Scientist: The target is a bacterial protein containing the DNA-binding domain of methylated-DNA-[protein]-cysteine S-methyltransferase: MNFYERVYELVRRIPAGKCASYGQLALMLGNPRASRAVGYAMRACRTPGVPCHRVVRADGSTTPAFGPGVQRAMLEAEGVPFTADGRVELGGCRWDGA

The starting binder is a nanobody: QVQLVESGGGLVQAGGSLRLSCAASGYTGSIQAVGWFRQAPGKEREGVAAMLFARGKPLYADSVKGRFTISRDKGKNTVYLQMDSLKPEDTATYYCAAMTSDYGGGLFDQWGQGTQVTVSS

How does it sit?

Colleague: Every structure and outcome here is computed, not measured, and numbering is sequential along each chain. In the binder's CDR3, Tyr103 lies along the target's Arg46–Val50 loop, Gly105 hydrogen-bonds to target Cys52 and His53, and Leu107 and Phe108 pack alongside. The binder's Phe37, Leu52, Leu59 and Met99 meet target Gly67, Ala73, Val70 and Met74, respectively.

Scientist: Take binder leucine 107 to aspartate. The leucine packs on target Cys45 and Cys52. Predicted gain, loss or no change?

Colleague: A large predicted loss, with no reliable pose. Burying a charge against those cysteines is probably costly.

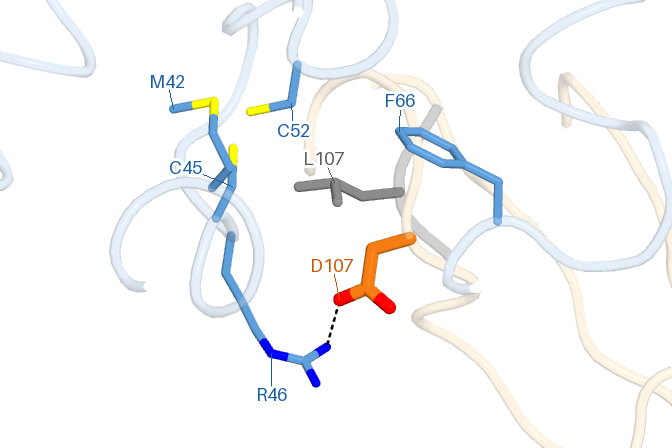
Leucine 107 to aspartate near target Cys45 and Cys52, with the old side chain gray, the new orange and the target blue. Each close-up shows one of several predicted models, with close polar atoms joined by dashes; a bond that most other predictions lack is treated as absent in the text.

Scientist: Binder Phe108 rests on target Phe66. With phenylalanine 108 to leucine, is binding predicted to be tighter than the parent's, the best design so far?

Colleague: No, far weaker, and the model cannot place the binder confidently. Target Phe66 may need a broad aromatic partner.

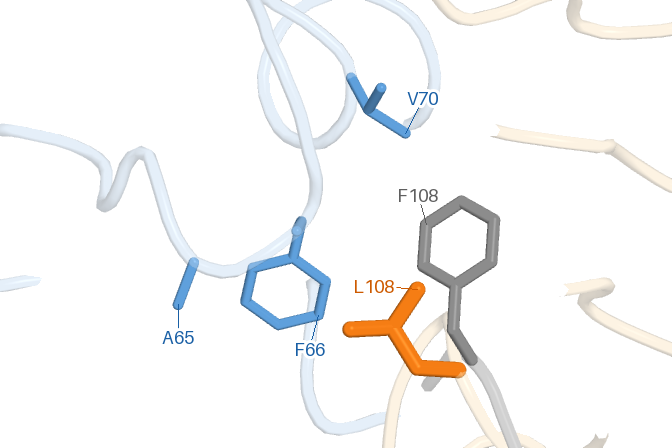
Phenylalanine 108 to leucine, with target Ala65, Phe66 and Val70.

Scientist: Binder Tyr103 packs on target Arg46, Thr47 and Pro48, with backbone bonds to Gly49 and Val50. Any benefit from tyrosine 103 to glycine?

Colleague: Yes, a predicted benefit, so this becomes the parent. The glycine only grazes target Thr47 and Pro48, but binder Ala50 gains target Pro68, and binder Phe108 gains target Val70. Perhaps shedding the ring lets the binder settle better.

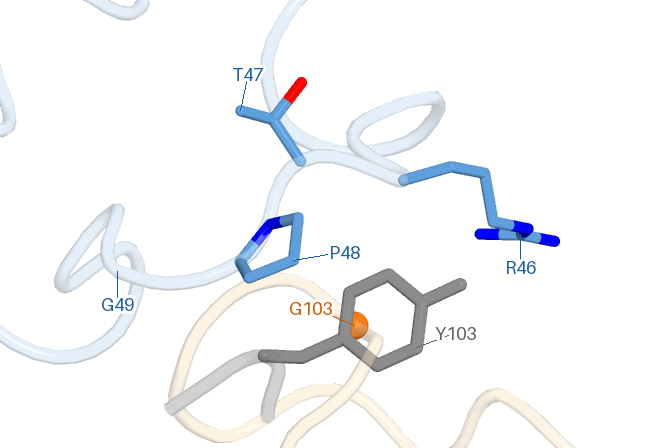
Tyrosine 103 to glycine, beside target Arg46 through Gly49.

Scientist: Binder Asp102 brushes target Arg46 through Pro48. Would aspartate 102 to proline mature affinity?

Colleague: No, it erodes predicted affinity. The proline skims target Gly49, while binder Ala50 loses target Pro68 and binder Gly105 loses its bond to target Val50. Proline may constrain CDR3 awkwardly.

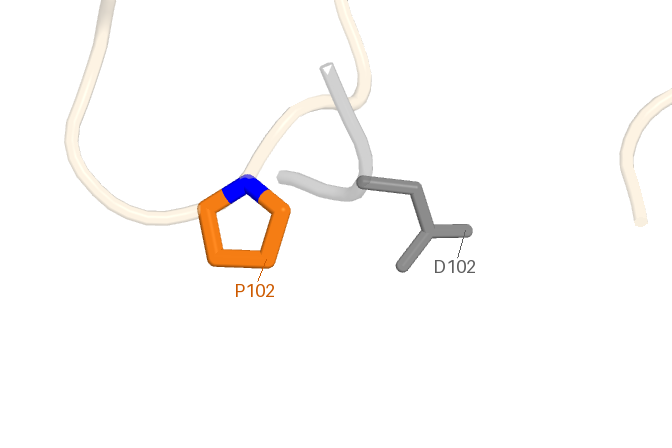
Aspartate 102 to proline, with the old binder laid onto the new pose and no target residue close enough to draw.

Scientist: This step combines valine 34 to methionine, aspartate 102 to glutamine, glycine 105 to leucine and phenylalanine 108 to tryptophan. Binder Val34 has no steady contact and Asp102 only light ones. Gly105 bonds to the backbone of target Val50, Cys52 and His53, and Phe108 now packs on target Val70. What happens to the complex?

Colleague: It is predicted to strengthen, and all four changes carry forward. Binder Leu105 packs on target Gly49, Val50, Pro51 and His53, keeping the Val50 and His53 bonds. Binder Trp108 packs on target Phe66 and hydrogen-bonds to its backbone. Met34 and Gln102 add no contacts, and packing on target Met74 by binder Met99 and on Phe66 by binder Leu107 disappears. This step alone cannot apportion credit.

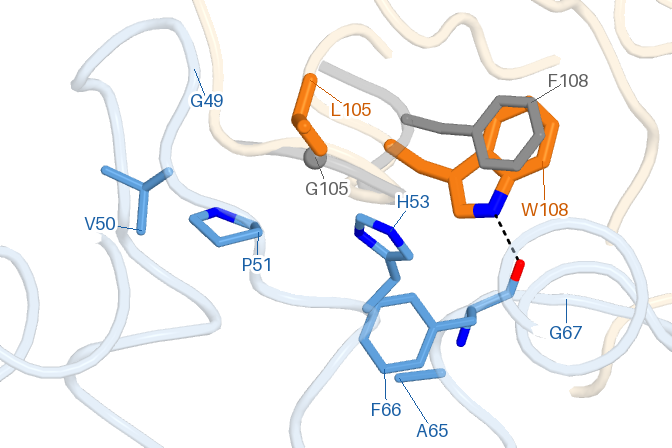
Glycine 105 to leucine and phenylalanine 108 to tryptophan, with target Val50, Pro51, His53 and Phe66.

Scientist: Binder Leu107 still touches target Cys45 and Cys52. Does leucine 107 to threonine make a poorer binder?

Colleague: Yes, poorer in the prediction. Threonine packs only on Cys52, and binder Leu105 loses its bond to target His53. The hydroxyl may be unwelcome here.

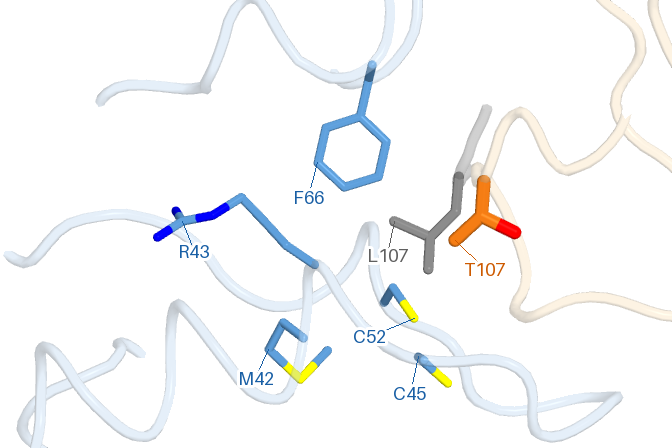
Leucine 107 to threonine, near target Met42, Cys45 and Cys52.

Scientist: And leucine 107 to histidine, against those same cysteines: gain, loss or no change?

Colleague: A predicted loss. Histidine packs on target Cys45 and bonds to its backbone, and binder Gly104 bonds to target Thr47. But the Cys52 packing goes, as does binder Leu105's bond to target His53. New hydrogen bonds apparently don't compensate.

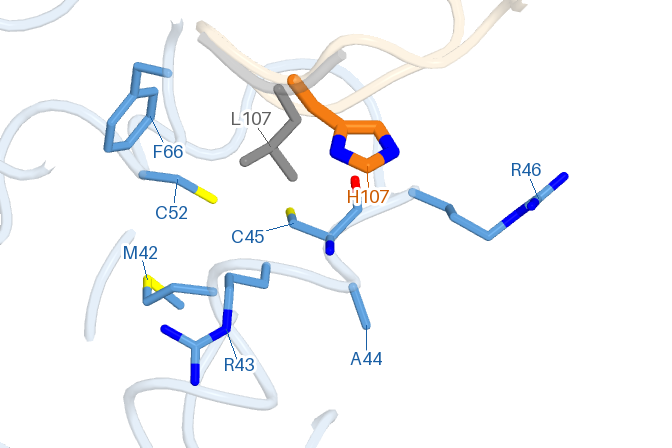
Leucine 107 to histidine, near target Cys45, Arg46 and Cys52.

Scientist: Next come alanine 50 to leucine, leucine 52 to asparagine, methionine 99 to asparagine and leucine 105 to serine. In order, these binder residues touch target Pro68, Val70, Phe66 and Val70 faintly, and the stretch from Gly49 to His53. Tighter binding?

Colleague: No, predicted binding is much weaker, without a trustworthy pose. Making three nonpolar side chains polar could explain it, though no single change can be blamed.

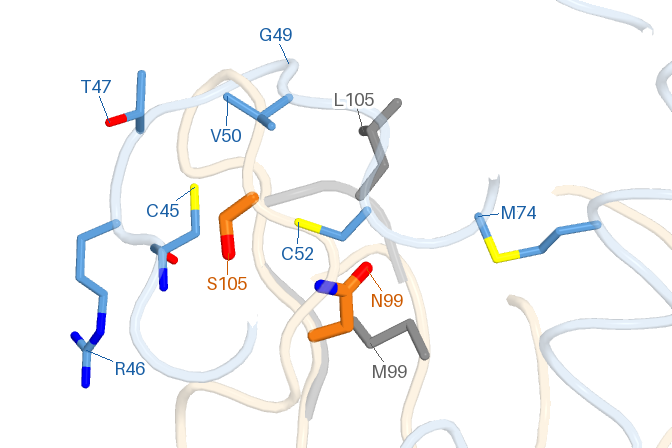
Leucine 105 to serine and methionine 99 to asparagine, laid onto the parent's pose near target Val50, Cys52 and Met74.

Scientist: Binder Leu59 sits on target Val70 and Ala73. Any benefit from leucine 59 to tryptophan?

Colleague: None. It's a severe predicted liability, and no convincing pose emerges. The indole is probably too bulky against that helix.

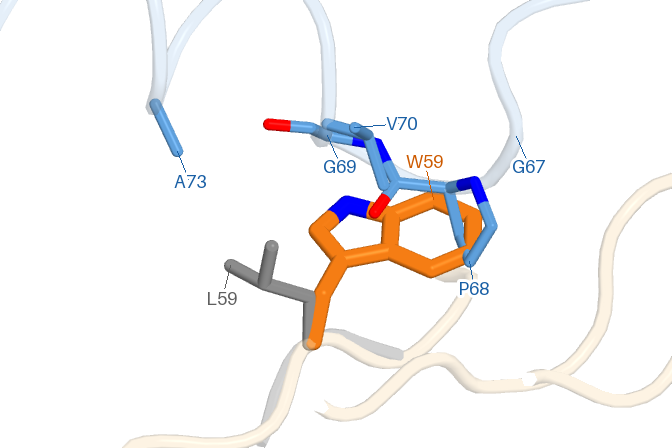
Leucine 59 to tryptophan, laid onto the parent's pose near target Pro68, Val70 and Ala73.

Scientist: Binder Leu105 covers target Gly49, Val50, Pro51 and His53. Would reverting it, leucine 105 to glycine, mature affinity?

Colleague: No, computed affinity falls. Glycine bonds to the backbone of target Val50 and Cys52, but the packing is gone. Binder Met99 regains target Met74, binder Ala50 loses target Pro68, and binder Arg45 nears the like-charged target Arg46. This isolates the leucine as a contributor, probably through its packing.

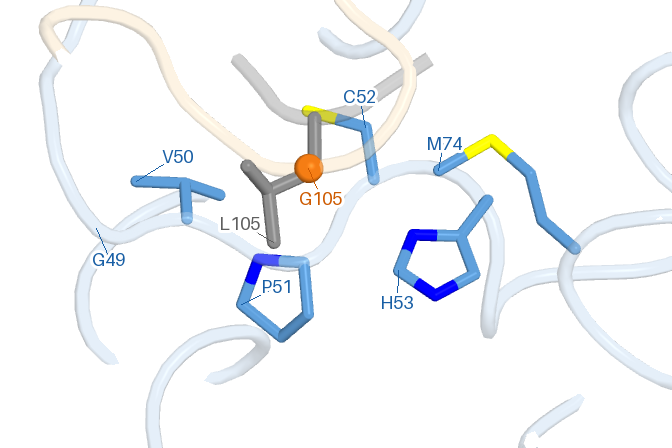
Leucine 105 to glycine, beside target Gly49 through His53.

Scientist: What does leucine 105 to histidine, on that same stretch, do to the complex?

Colleague: It weakens it greatly in the model. Histidine makes backbone bonds to target Val50, Cys52 and His53 but packs only on Gly49. A polar ring seems to fit worse than no side chain.

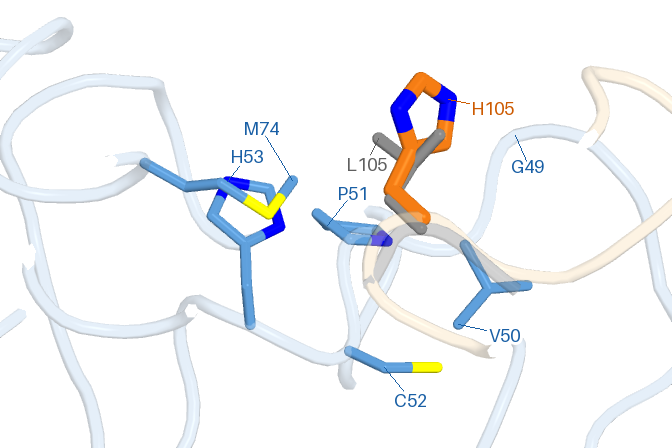
Leucine 105 to histidine, beside target Gly49 through His53.

Scientist: Binder Arg55 grazes target Ala73, Met74 and Ala77. Does arginine 55 to phenylalanine make a poorer binder?

Colleague: No, a roughly equivalent one by prediction, so the parent stays. The ring packs on target Ala77 and binder Asp109 gains a hydrogen bond to target Arg46, to no evident advantage.

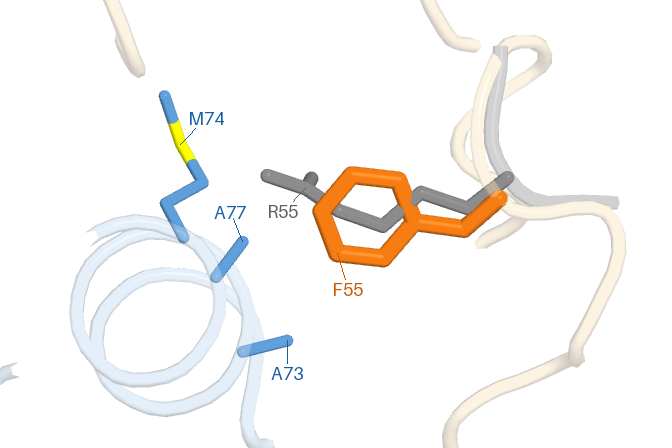
Arginine 55 to phenylalanine, with target Ala73, Met74 and Ala77.

Scientist: Consider leucine 52 to phenylalanine, glycine 103 to leucine, glycine 106 to tyrosine and leucine 107 to phenylalanine together. Binder Leu52 packs on target Val70 and Leu107 on the two cysteines. Gly103 skims target Cys45 through Gly49, and Gly106 skims Phe66 and Met74. Gain, loss or no change?

Colleague: A large predicted loss, and the pose shifts. Binder Phe52 keeps target Val70, Leu103 brushes Gly49, Tyr106 reaches Ala65 and Phe66, and Phe107 moves to Arg46. Binder Ala50 loses target Pro68, and Leu105 loses its Val50 bond and Pro51 packing. The combined bulk probably displaces the binder.

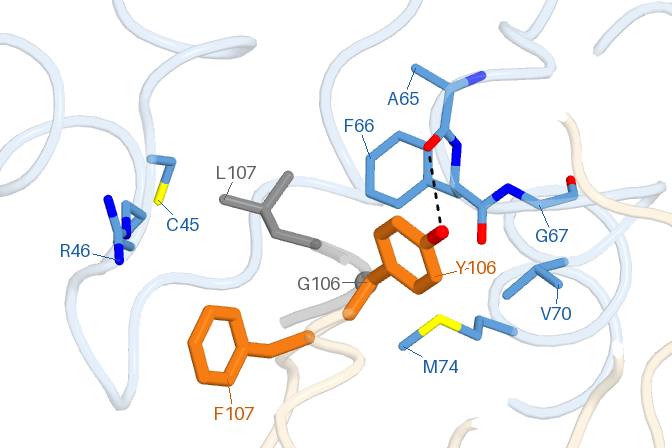
Glycine 106 to tyrosine and leucine 107 to phenylalanine, with target Arg46, Ala65 and Phe66.

Scientist: With binder leucine 107 to valine, again facing target Cys45 and Cys52, is binding tighter?

Colleague: Yes, it is predicted to bind more tightly and becomes the parent. Valine packs only on Cys52, and binder Asp109 gains packing on target Arg46. Similarly shaped threonine fares worse, suggesting this spot prefers something both compact and nonpolar.

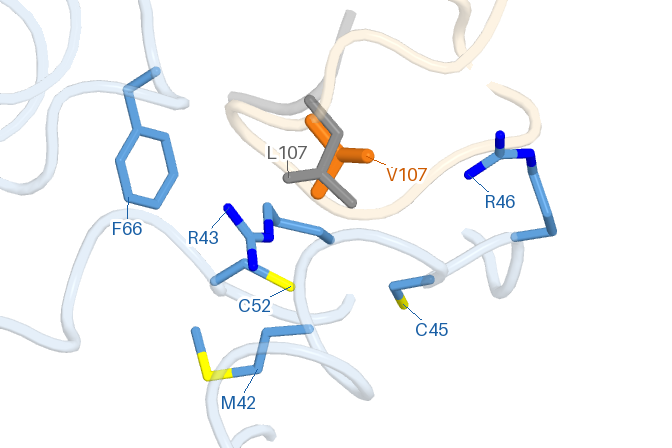
Leucine 107 to valine, near target Cys45, Arg46 and Cys52.

Scientist: Any benefit from alanine 50 to valine, glycine 104 to alanine, glycine 106 to arginine and valine 107 to leucine? In order, the old binder residues touch target Pro68, the Cys45 backbone, Phe66 and Met74 lightly, and Cys52.

Colleague: None; the set is a major predicted liability. Binder Val50 packs on target Pro68 and Val70, Arg106 on Met74, and Leu107 on Cys45. But binder Ala104 lacks the Cys45 bond, and Leu105 loses its Gly49 packing and its Cys52 and His53 bonds. Crowding in CDR3 is plausible, though the changes aren't separated.

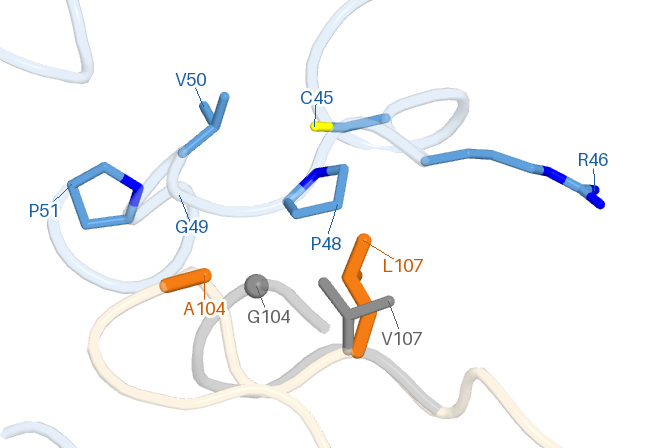
Glycine 104 to alanine and valine 107 to leucine, with the old binder laid onto the new pose near target Cys45, Gly49 and Val50.

Scientist: Binder Trp108 packs on target Phe66 and bonds to its backbone. Would tryptophan 108 to tyrosine mature affinity?

Colleague: No, predicted affinity drops. Tyrosine keeps both interactions, although binder Ala50 loses target Pro68. The local contacts don't explain the decline.

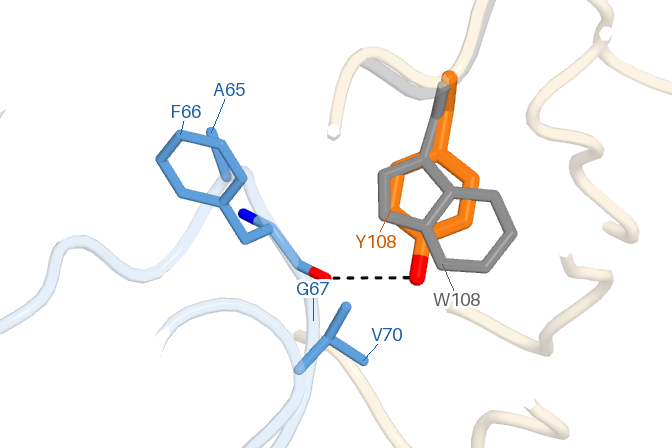
Tryptophan 108 to tyrosine, with target Ala65, Phe66, Gly67 and Val70.

Scientist: Which design comes out best?

Colleague: The one carrying Met34, Gln102, Gly103, Leu105, Val107 and Trp108. It has a confident modelled interface and is predicted to bind far better than the start: QVQLVESGGGLVQAGGSLRLSCAASGYTGSIQAMGWFRQAPGKEREGVAAMLFARGKPLYADSVKGRFTISRDKGKNTVYLQMDSLKPEDTATYYCAAMTSQGGLGVWDQWGQGTQVTVSS

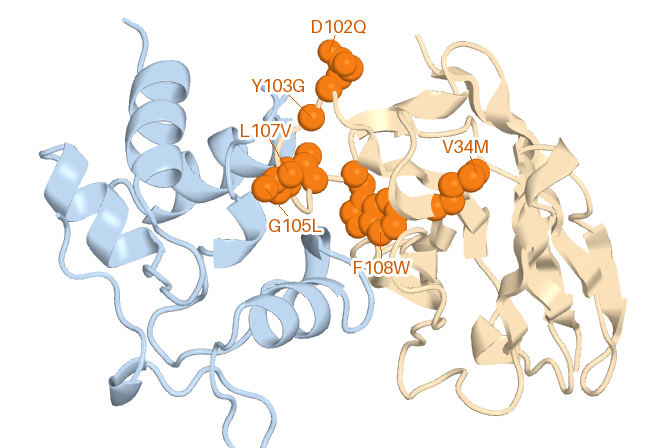
The final complex, target pale blue and binder pale orange, with side chains that differ from the start as orange spheres.

Scientist: So what does this target want?

Colleague: The predictions favor a CDR3 that pairs its backbone with the target's Cys45–His53 stretch through binder Gly104 and Leu105, with Asp109 against target Arg46. They favor leucine at binder 105 over target Gly49 to His53, compact nonpolar valine at 107 on target Cys52, tryptophan at 108 on target Phe66, and glycine over tyrosine at 103. Binder Phe37, Ala50, Leu52 and Leu59 provide nonpolar cover for target Gly67, Pro68 and Val70.

They disfavor polar or charged side chains at binder 105 and 107, smaller replacements at 108, proline at 102 and tryptophan at 59. Enlarging the CDR3 glycines at 103, 104 and 106 also looks risky, though that evidence comes only from combined changes.